Side-chain preferences of a nanobody against a HEPN AbiU2-like protein

A loop tryptophan, flanked by lysine and arginine, marked the site examined on a HEPN AbiU2-like domain-containing protein from Pseudomonadota. Variants of a nanobody (VHH) against this site were each compared with the current lead, the best design up to that point. All structures and effects on binding were computed, and none was measured.

Target sequence: MAKLDEEIRKEREVVVAKQYSGIYPVYEAFYIQSIIYAAERSEGAFERFDDAVASSKVPALTFATVQEALTHAGALSRFFWPVKKDNQLTAARGERLRDAFGLEDTSPLKWRKLRNAFEHFDEDLDRFLLEDRVGYFFPSPRVDDHSMADDTIGNIFKLVDPTHGICVLLGAKFEFIPIRAEVKRILSRALQMDDQGGRL

Starting nanobody: EVQLVESGGGLVQAGGSLRLSCAASGFTFSKYIMGWYRQAPGKQRVVVASIVPDGTPNYPDSVKGRFTISRDNAKNTVYLQMNSLKPEDTAVYYCAKIDYDEDYLSYHWGQGTQVTVSS

In silico complex, binder last:
């Protein structure tokens, strides 16, 4: 399969961005289906988190489900708030999808920390450890009150607080209650679009 | 100029119910995710309910099944129905307007309303 020449690809990007608002009409269904996949994976992981909490599963499993849910929420976010903001096609596609889903700049999915935090653990660990930390280190996942992660001598790497809906990763707190609400809304809307012919 | 005014707090017996209201002004209410937060003495302020513009809610486990958030975009009002109240629900409850910026997250808070649940 031949790949497009760079100049031809850029010319096509301009046409799609300017004349079709970032998405050819015949391809709208593929964006909808891809959004359903990401949103279903996120909500499905949140549902497994609910089950893990209800069944008192081991902390590593419980944390893994919320991490998976937030990772998929970050992937979902990129359809609406792309990382490559300077690319006119990507920017137009993001705007087109935000308009179709009624998403505003007030969305929890706009938050860059959500899009990036679970993908840069190595760099975040570097920064975390450069803080001249003392005391005890707890690299294994915990299920506990989120305030335990604020202890200056108990350095917790990974914690989820189901009671308050907070995930903590290397000192960064993610209030996932609003994030999950937005994922549910997007999933509901995307399923409706799919059911009505796969159009934005 | 953003104003959030909570009402409906008070003293209630365990097992009882309260309905909180938050009147919002100074922004386009219907475009914002809104939340109810609470702060118990000596504790951090934490979310108890979130609601996105179309009315889709979410809750932490501590209140799931007992609390219901709703909004009336025509009246610029968000509500929190609290049922089966427990002494551990005792806190100051705050209405919040939540803004997600790309680089940071910001909140605007009401003054809060005290909820006290006696055993």
């Amino acid at each position: 399969m031949a790949k497009l020449d760079e100049e031809i690809r850029k010319e096509r990007e301009v046409v799609v961005a300017k004349q079709y608002s970032g998405i050819y009409p015949v391809y709208e269904a593929f964006y909808i289906q891809s959004i359903i996949y990401a949103a279903e994976r996120s909500e499905g992981a949140f549902e497994r988190f609910d089950d893990a909490v209800a069944s008192s599963k081991v902390p590593a499993l419980t944390f893994a489900t919320v991490q998976e849910a937030l990772t998929h929420a970050g992937a979902l976010s990129r359809f609406f708030w792309p990382v490559k903001k300077d690319n006119q096609l990507t920017a137009a596609r993001g705007e087109r999808l935000r308009d179709a889903f009624g998403l505003e700049d007030t969305s929890p999915l706009k938050w860059r920390k959500l899009r990036n935090a679970f993908e840069h653990f190595d760099e975040d660990l570097d920064r975390f450890l450069l803080e001249d930390r003392v005391g005890y280190f707890f690299p294994s996942p915990r299920v506990d009150d989120h305030s335990m992660a604020d202890d200056t001598i108990g350095n917790i790497f990974k914690l989820v607080d189901p009671t308050h809906g907070i995930c903590v990763l290397l000192g960064a707190k993610f209030e996932f209650i609003p994030i999950r609400a937005e994922v549910k809304r997007i999933l509901s809307r995307a399923l409706q679009m799919d059911d009505q012919g796969g159009r934005l | 100029e953003v104003q959030l005014v909570e009402s409906g707090g008070g003293l209630v017996q365990a097992g009882g119910s309260l309905r909180l209201s938050c009147a919002a002004s100074g922004f386009t209410f219907s475009k914002y995710i809104m939340g109810w937060y609470r702060q118990a003495p000596g504790k951090q302020r934490v979310v108890v309910a979130s609601i996105v513009p179309d009315g889709t809610p979410n809750y932490p486990d501590s209140v799931k099944g007992r609390f219901t958030i709703s909004r009336d975009n025509a009246k610029n009002t968000v509500y929190l129905q609290m049922n089966s109240l427990k002494p551990e629900d005792t806190a100051v409850y705050y209405c919040a307007k939540i803004d997600y910026d790309e680089d940071y997250l910001s909140y605007h808070w009401g003054q809060g309303t005290q909820v006290t649940v006696s055993s």

Residues were numbered sequentially along each chain, not by an antibody scheme. In the starting model, the binder's CDR1 and CDR3 loops met the target's Glu104 to Arg115 stretch, which included the tryptophan, Trp111. CDR2 lay along the target helix spanning Ile177 to Arg185, and the framework reached the target's Pro162 to His164 loop.

The first variant, K31N in CDR1, was predicted to be strongly damaging. Binder Lys31 had rested against target Glu104 and formed a backbone hydrogen bond with target Thr106, whereas asparagine left no reliably placed complex. A long, positive side chain may have suited this acidic neighbour.

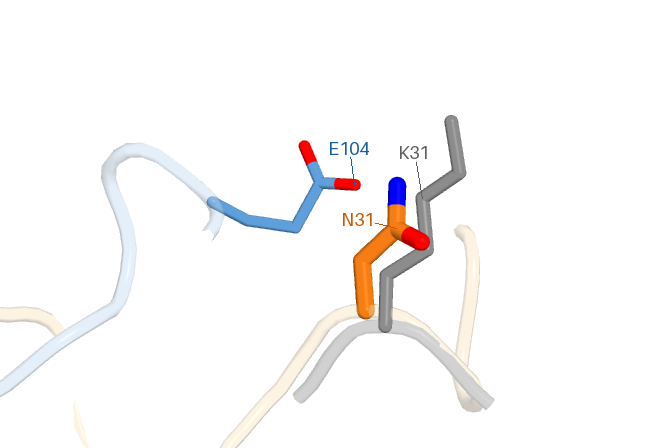
K31N beside target Glu104, with the old side chain gray, the new one orange and target residues blue. Throughout, dashed lines are the polar contacts of just the one model drawn; a bond that most other predictions lack is treated as absent in the text.

P57A in CDR2 was predicted to be strongly advantageous and became the current lead. Proline and alanine both only grazed target Ala181 and Lys184. Elsewhere, binder Asp61 gained packing against target Pro162, and binder Asn58 lost its hydrogen bond to target Lys184. These shifts hardly explained the gain, though removing the proline ring may have relaxed the backbone.

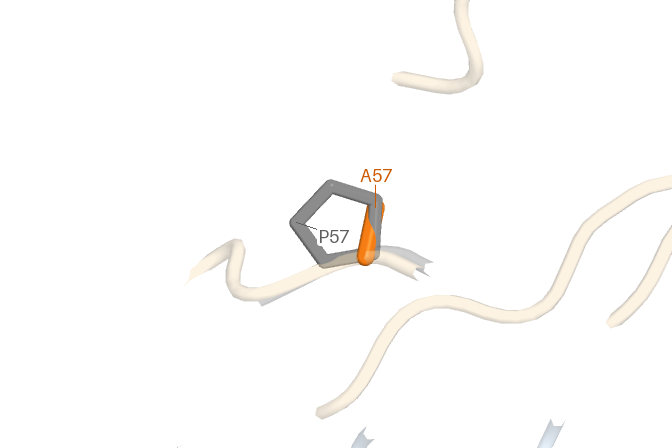
P57A, with no target residue near enough to draw.

Combining V52K in CDR2 with Y100F and Y107R in CDR3 was predicted to be severely damaging. Binder Val52 had nestled against target Ala181, Glu182 and Arg185. The binder's Tyr100 had covered target Thr106 to Pro108 and Trp111, and its Tyr107 had hydrogen-bonded to target Glu175. No dependable binding mode remained, and no single edit could be blamed.

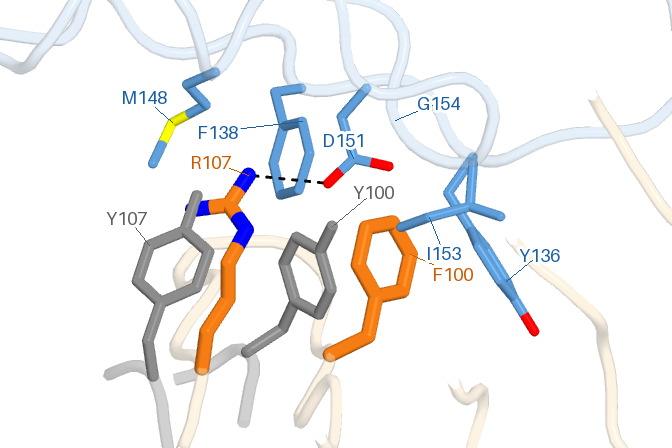
Y100F and Y107R near target Tyr136, Phe138 and Met148, with the earlier binder overlaid on the new pose.

The CDR3 edit L105F was predicted to be damaging. Phenylalanine lay against target Trp111 as leucine had, so the aromatic ring found no new partner. Binder Asp101 gained a salt bridge to target Lys110, but binder Thr56 and Asp61 lost packing elsewhere.

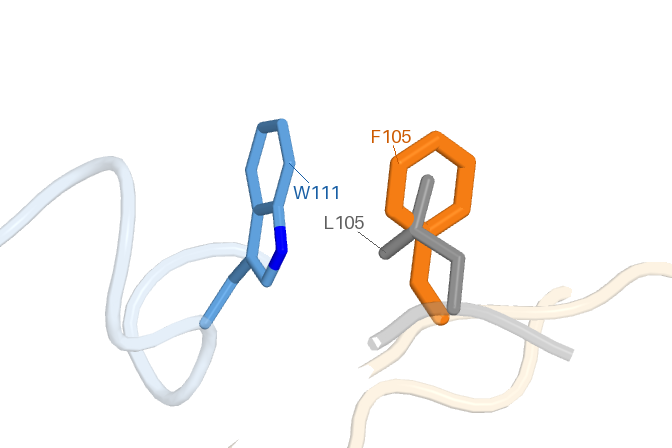
L105F beside target Trp111.

D101Y, also in CDR3, was predicted to be highly advantageous and joined P57A in the current lead. Neither side chain did more than brush target Lys110 and Trp111. Neighbouring binder Tyr100 traded its packing on target Thr106 and Trp111 for a backbone hydrogen bond to Thr106. The loop may have settled differently, but the contacts did not account for so large a gain.

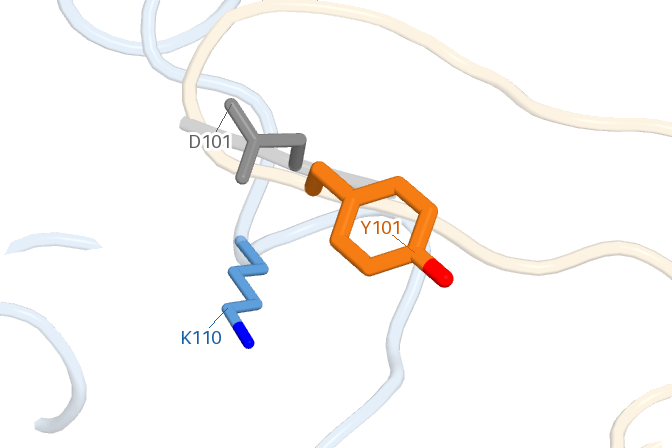
D101Y beside target Lys110.

A variant carrying K31D, V52R and Y101D, one edit in each CDR, was predicted to be strongly damaging. It could not be placed on the target with confidence. It put an acid where the binder had met target Glu104, put arginine where valine had met target Arg185, and removed the favourable tyrosine. Any of these could have contributed.

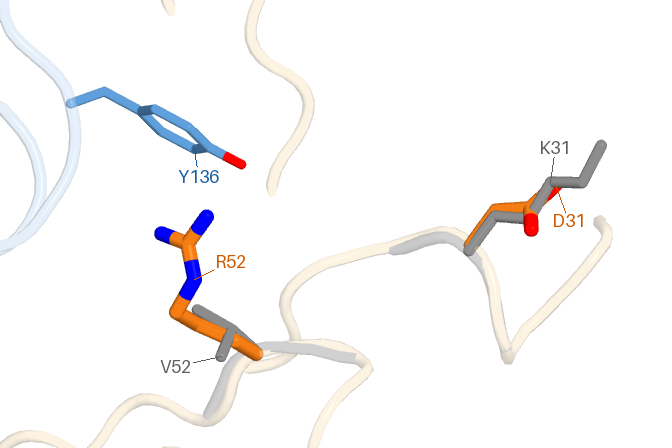
V52R and K31D with target Tyr136, the earlier binder overlaid on the new pose.

On its own, K31D was predicted to be damaging. Binder Asp31 still touched target Glu104 and made a backbone hydrogen bond to target Thr106, but two negative charges now sat together. Repulsion could not be the whole story at this position, since neutral asparagine had fared badly in the starting design. Lysine itself appeared to be preferred.

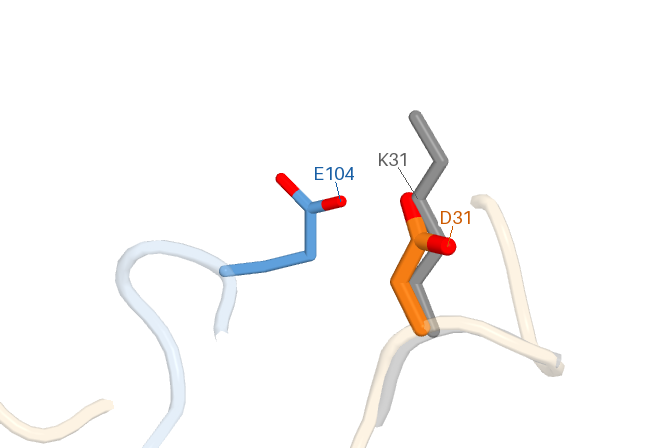
K31D beside target Glu104.

N58E in CDR2 was predicted to be tolerated, with essentially no change, and was not carried forward. Glutamate kept the packing on target Ile177, Arg180 and Ala181 and formed salt bridges with Arg180 and Lys184. These gains may have been offset by losing asparagine's hydrogen bond to the Ile177 backbone and binder Thr56's contact with Lys184.

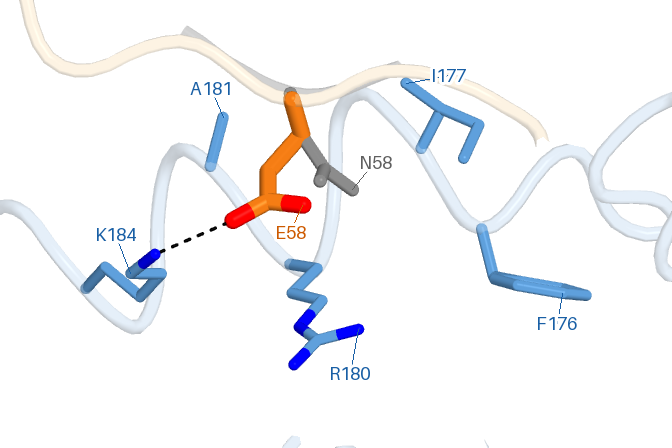
N58E among target Ile177, Arg180, Ala181 and Lys184.

N58D in CDR2, together with Y104G and L105P in CDR3, was predicted to be advantageous, and all three entered the current lead. Binder Asp58 replaced the hydrogen bond to target Ile177 with a salt bridge to target Lys184, which also gained a backbone hydrogen bond from binder Ala57. Binder Gly104 skimmed target Trp111 as tyrosine had, and Pro105 preserved leucine's packing there. CDR3 lost salt bridges to target Arg112 and Arg115. The benefit could be assigned only to the combination.

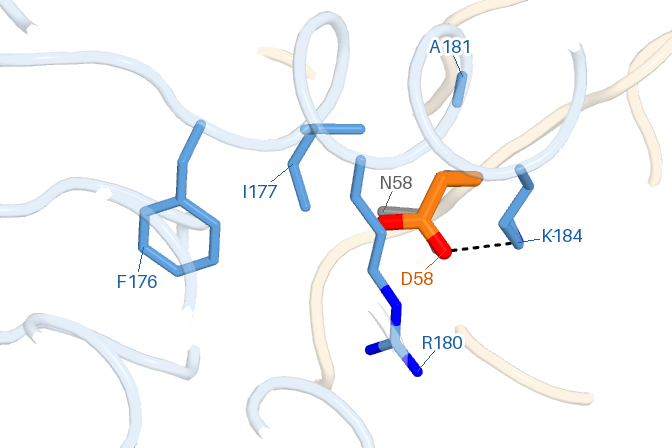
N58D among target Ile177, Arg180, Ala181 and Lys184.

The prediction for T56W in CDR2 with Y100Q and E102T in CDR3 was severely damaging. Binder Thr56 had leaned on target Lys184 and Arg185, while binder Tyr100 and Glu102 had held the stretch around target Trp111. Their replacements met a different surface, at target Arg12, Phe30, Gln33 and Asp194, suggesting that the nanobody had been displaced.

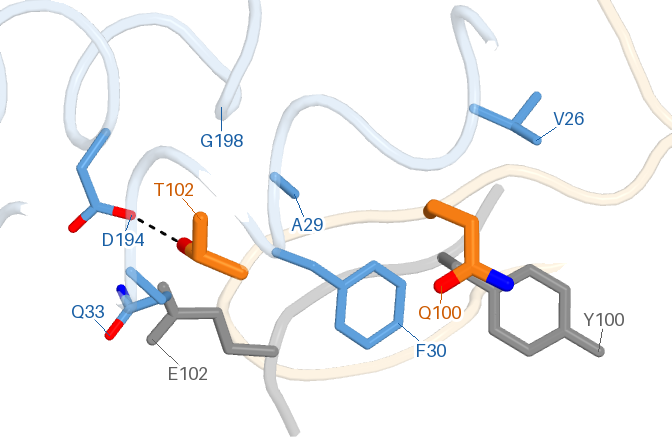
Y100Q and E102T near target Phe30, Gln33 and Asp194, with the earlier binder overlaid on the new pose.

Three CDR2 edits, S50G, V52I and D54Y, were together predicted to be strongly damaging. Glycine gave up most of serine's contact with target Ile177 and Pro178. Isoleucine kept valine's partners, and tyrosine stayed on target Arg185 while adding a hydrogen bond to the backbone of target Gly102. Binder Pro53 came away from Arg185, so a poorer fit along the helix may have outweighed the new bond.

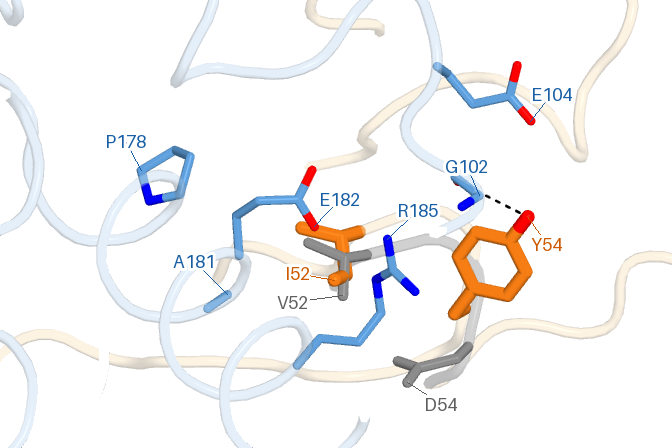
V52I and D54Y near target Gly102, Ala181, Glu182 and Arg185.

Lengthening the CDR2 acid through D58E was predicted to be tolerated but neutral, so aspartate stayed. Glutamate added a salt bridge to target Arg180 alongside that to Lys184, yet left target Ile177, and binder Thr56 and Ala57 lost contacts with the helix. The extra ion pair brought no net predicted benefit.

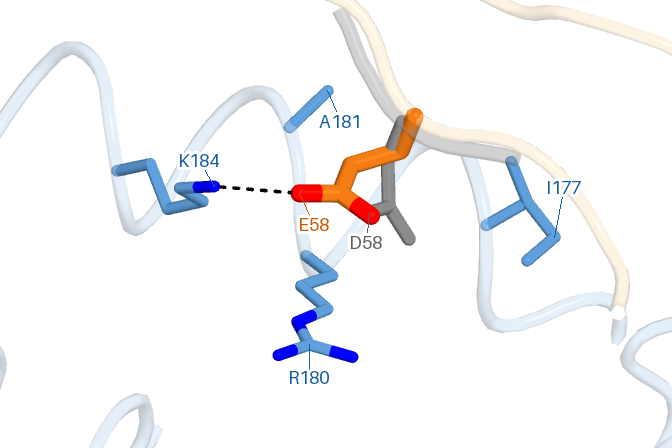
D58E among target Ile177, Arg180, Ala181 and Lys184.

E102D in CDR3 was likewise predicted to be tolerated, ranking level with the current lead without replacing it. The shorter acid switched its salt bridge from target Lys85 to Lys110 and kept the main-chain hydrogen bonds with target Arg112 and Lys113. Either lysine apparently served as a partner.

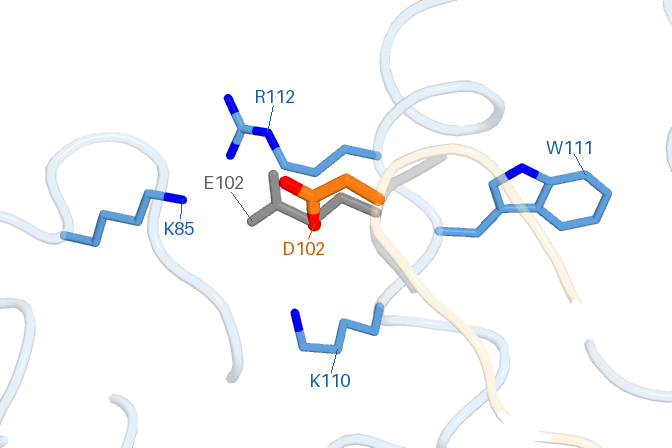
E102D among target Lys85, Lys110, Trp111 and Arg112.

D58Y in CDR2 was predicted to be damaging. Tyrosine lay against target Arg180, Ala181 and Lys184 and hydrogen-bonded to target Glu43, but the Lys184 salt bridge disappeared, and binder Val52 and Thr56 each lost some packing. Because neutral asparagine had earlier matched glutamate, the ring's bulk may have mattered more than the missing charge.

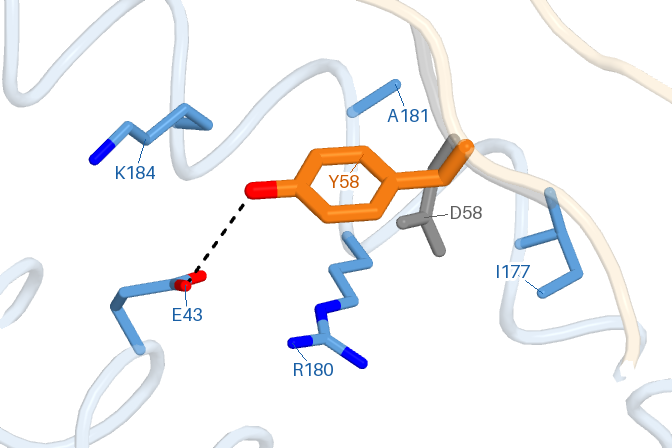
D58Y near target Glu43, Arg180, Ala181 and Lys184.

The CDR3 edit D103N was predicted to be severely damaging. Binder Asp103 had made only glancing contact with target Trp111, asparagine found no consistent partner, and binder Tyr100 lost packing on target Thr106. The contacts left the size of the loss unexplained, although negative charge may have been useful near this basic stretch of the target.

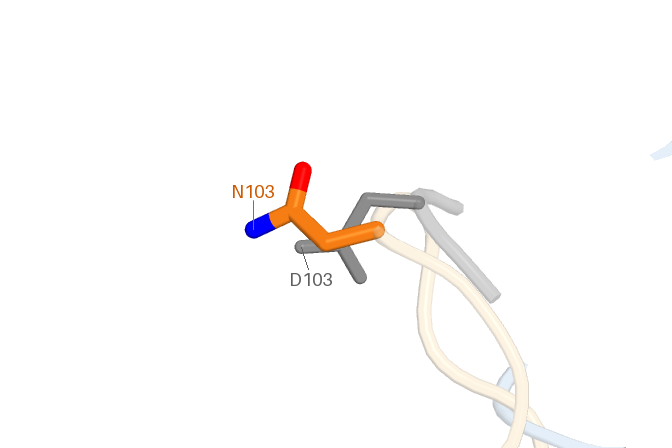
D103N, with the earlier binder overlaid on the new pose and no target residue near enough to draw.

Tested alone, V52I in CDR2 was predicted to be damaging. Isoleucine still met target Ala181, Glu182 and Arg185, but binder Pro53 and Thr56 lost their contacts with target Arg185 and Lys184, respectively. One extra carbon may have been enough to nudge the loop off the helix.

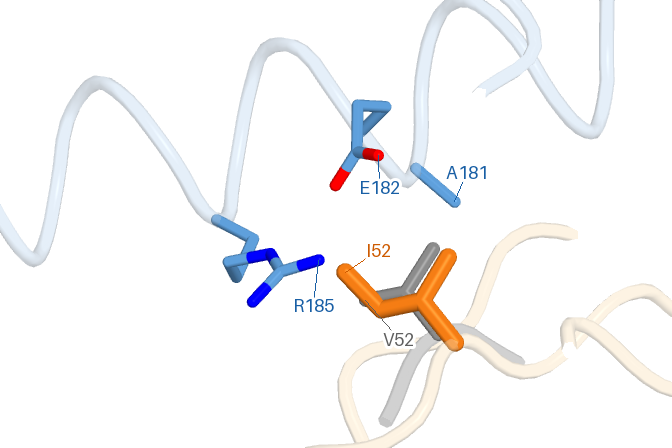
V52I against target Ala181, Glu182 and Arg185.

D58E in CDR2, combined with the CDR3 reversions Y101D and P105L, was predicted to be damaging. Binder Glu58 paired with target Arg180 and Lys184, binder Asp101 remained peripheral, and leucine took over proline's contact with target Trp111. Salt bridges to target Arg112 and Arg115 returned, while CDR2 packing thinned. The earlier single edits made the loss of binder Tyr101 a plausible cause, though this variant did not isolate it.

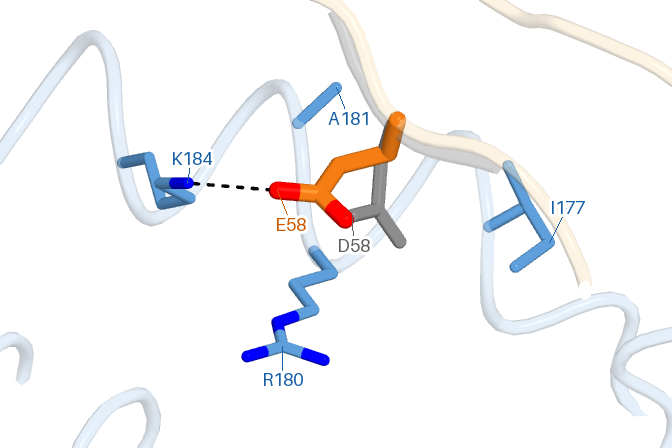
D58E beside target Ile177, Arg180, Ala181 and Lys184.

The best design overall carried P57A, N58D, D101Y, Y104G and L105P. Its interface was modelled with confidence, and its predicted binding ranked far above that of the start.

Final nanobody: EVQLVESGGGLVQAGGSLRLSCAASGFTFSKYIMGWYRQAPGKQRVVVASIVPDGTADYPDSVKGRFTISRDNAKNTVYLQMNSLKPEDTAVYYCAKIDYYEDGPSYHWGQGTQVTVSS

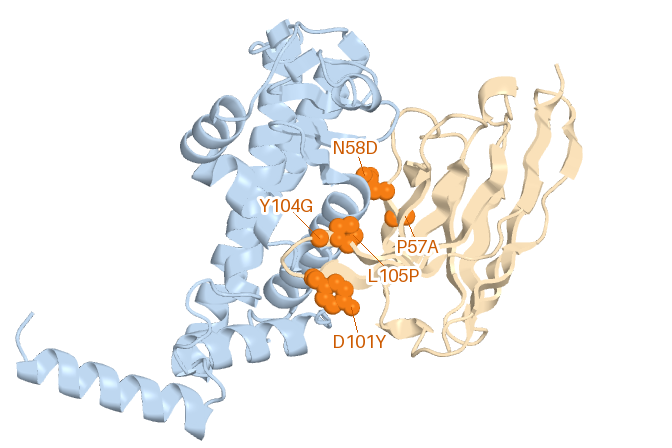
The final complex, with the target pale blue, the binder pale orange and side chains that differ from the start as orange spheres.

Taken together, the predictions favoured compact CDR2 side chains against the target helix: Val52, Ala57 and, at binder position 58, an acid or small amide facing target Lys184. Near target Glu104 they favoured binder Lys31. In the preferred CDR3, Tyr100 and Pro105 covered target Trp111, and either acid at position 102 reached a target lysine. Binder Tyr101 and Asp103 mattered greatly despite scant contact, as did Ala57. Binder Tyr37 and Tyr107 hydrogen-bonded to target Glu175, and framework Asp61 and Ser62 paired with the target backbone, although none of these was tested alone.

The predictions disfavoured enlarging the binder's side chains to isoleucine at 52, tyrosine at 58 or phenylalanine at 105, as well as replacing Lys31 with asparagine or aspartate and neutralising Asp103. Additional salt bridges were not enough to improve predicted binding when the packing of CDR2 against the helix loosened.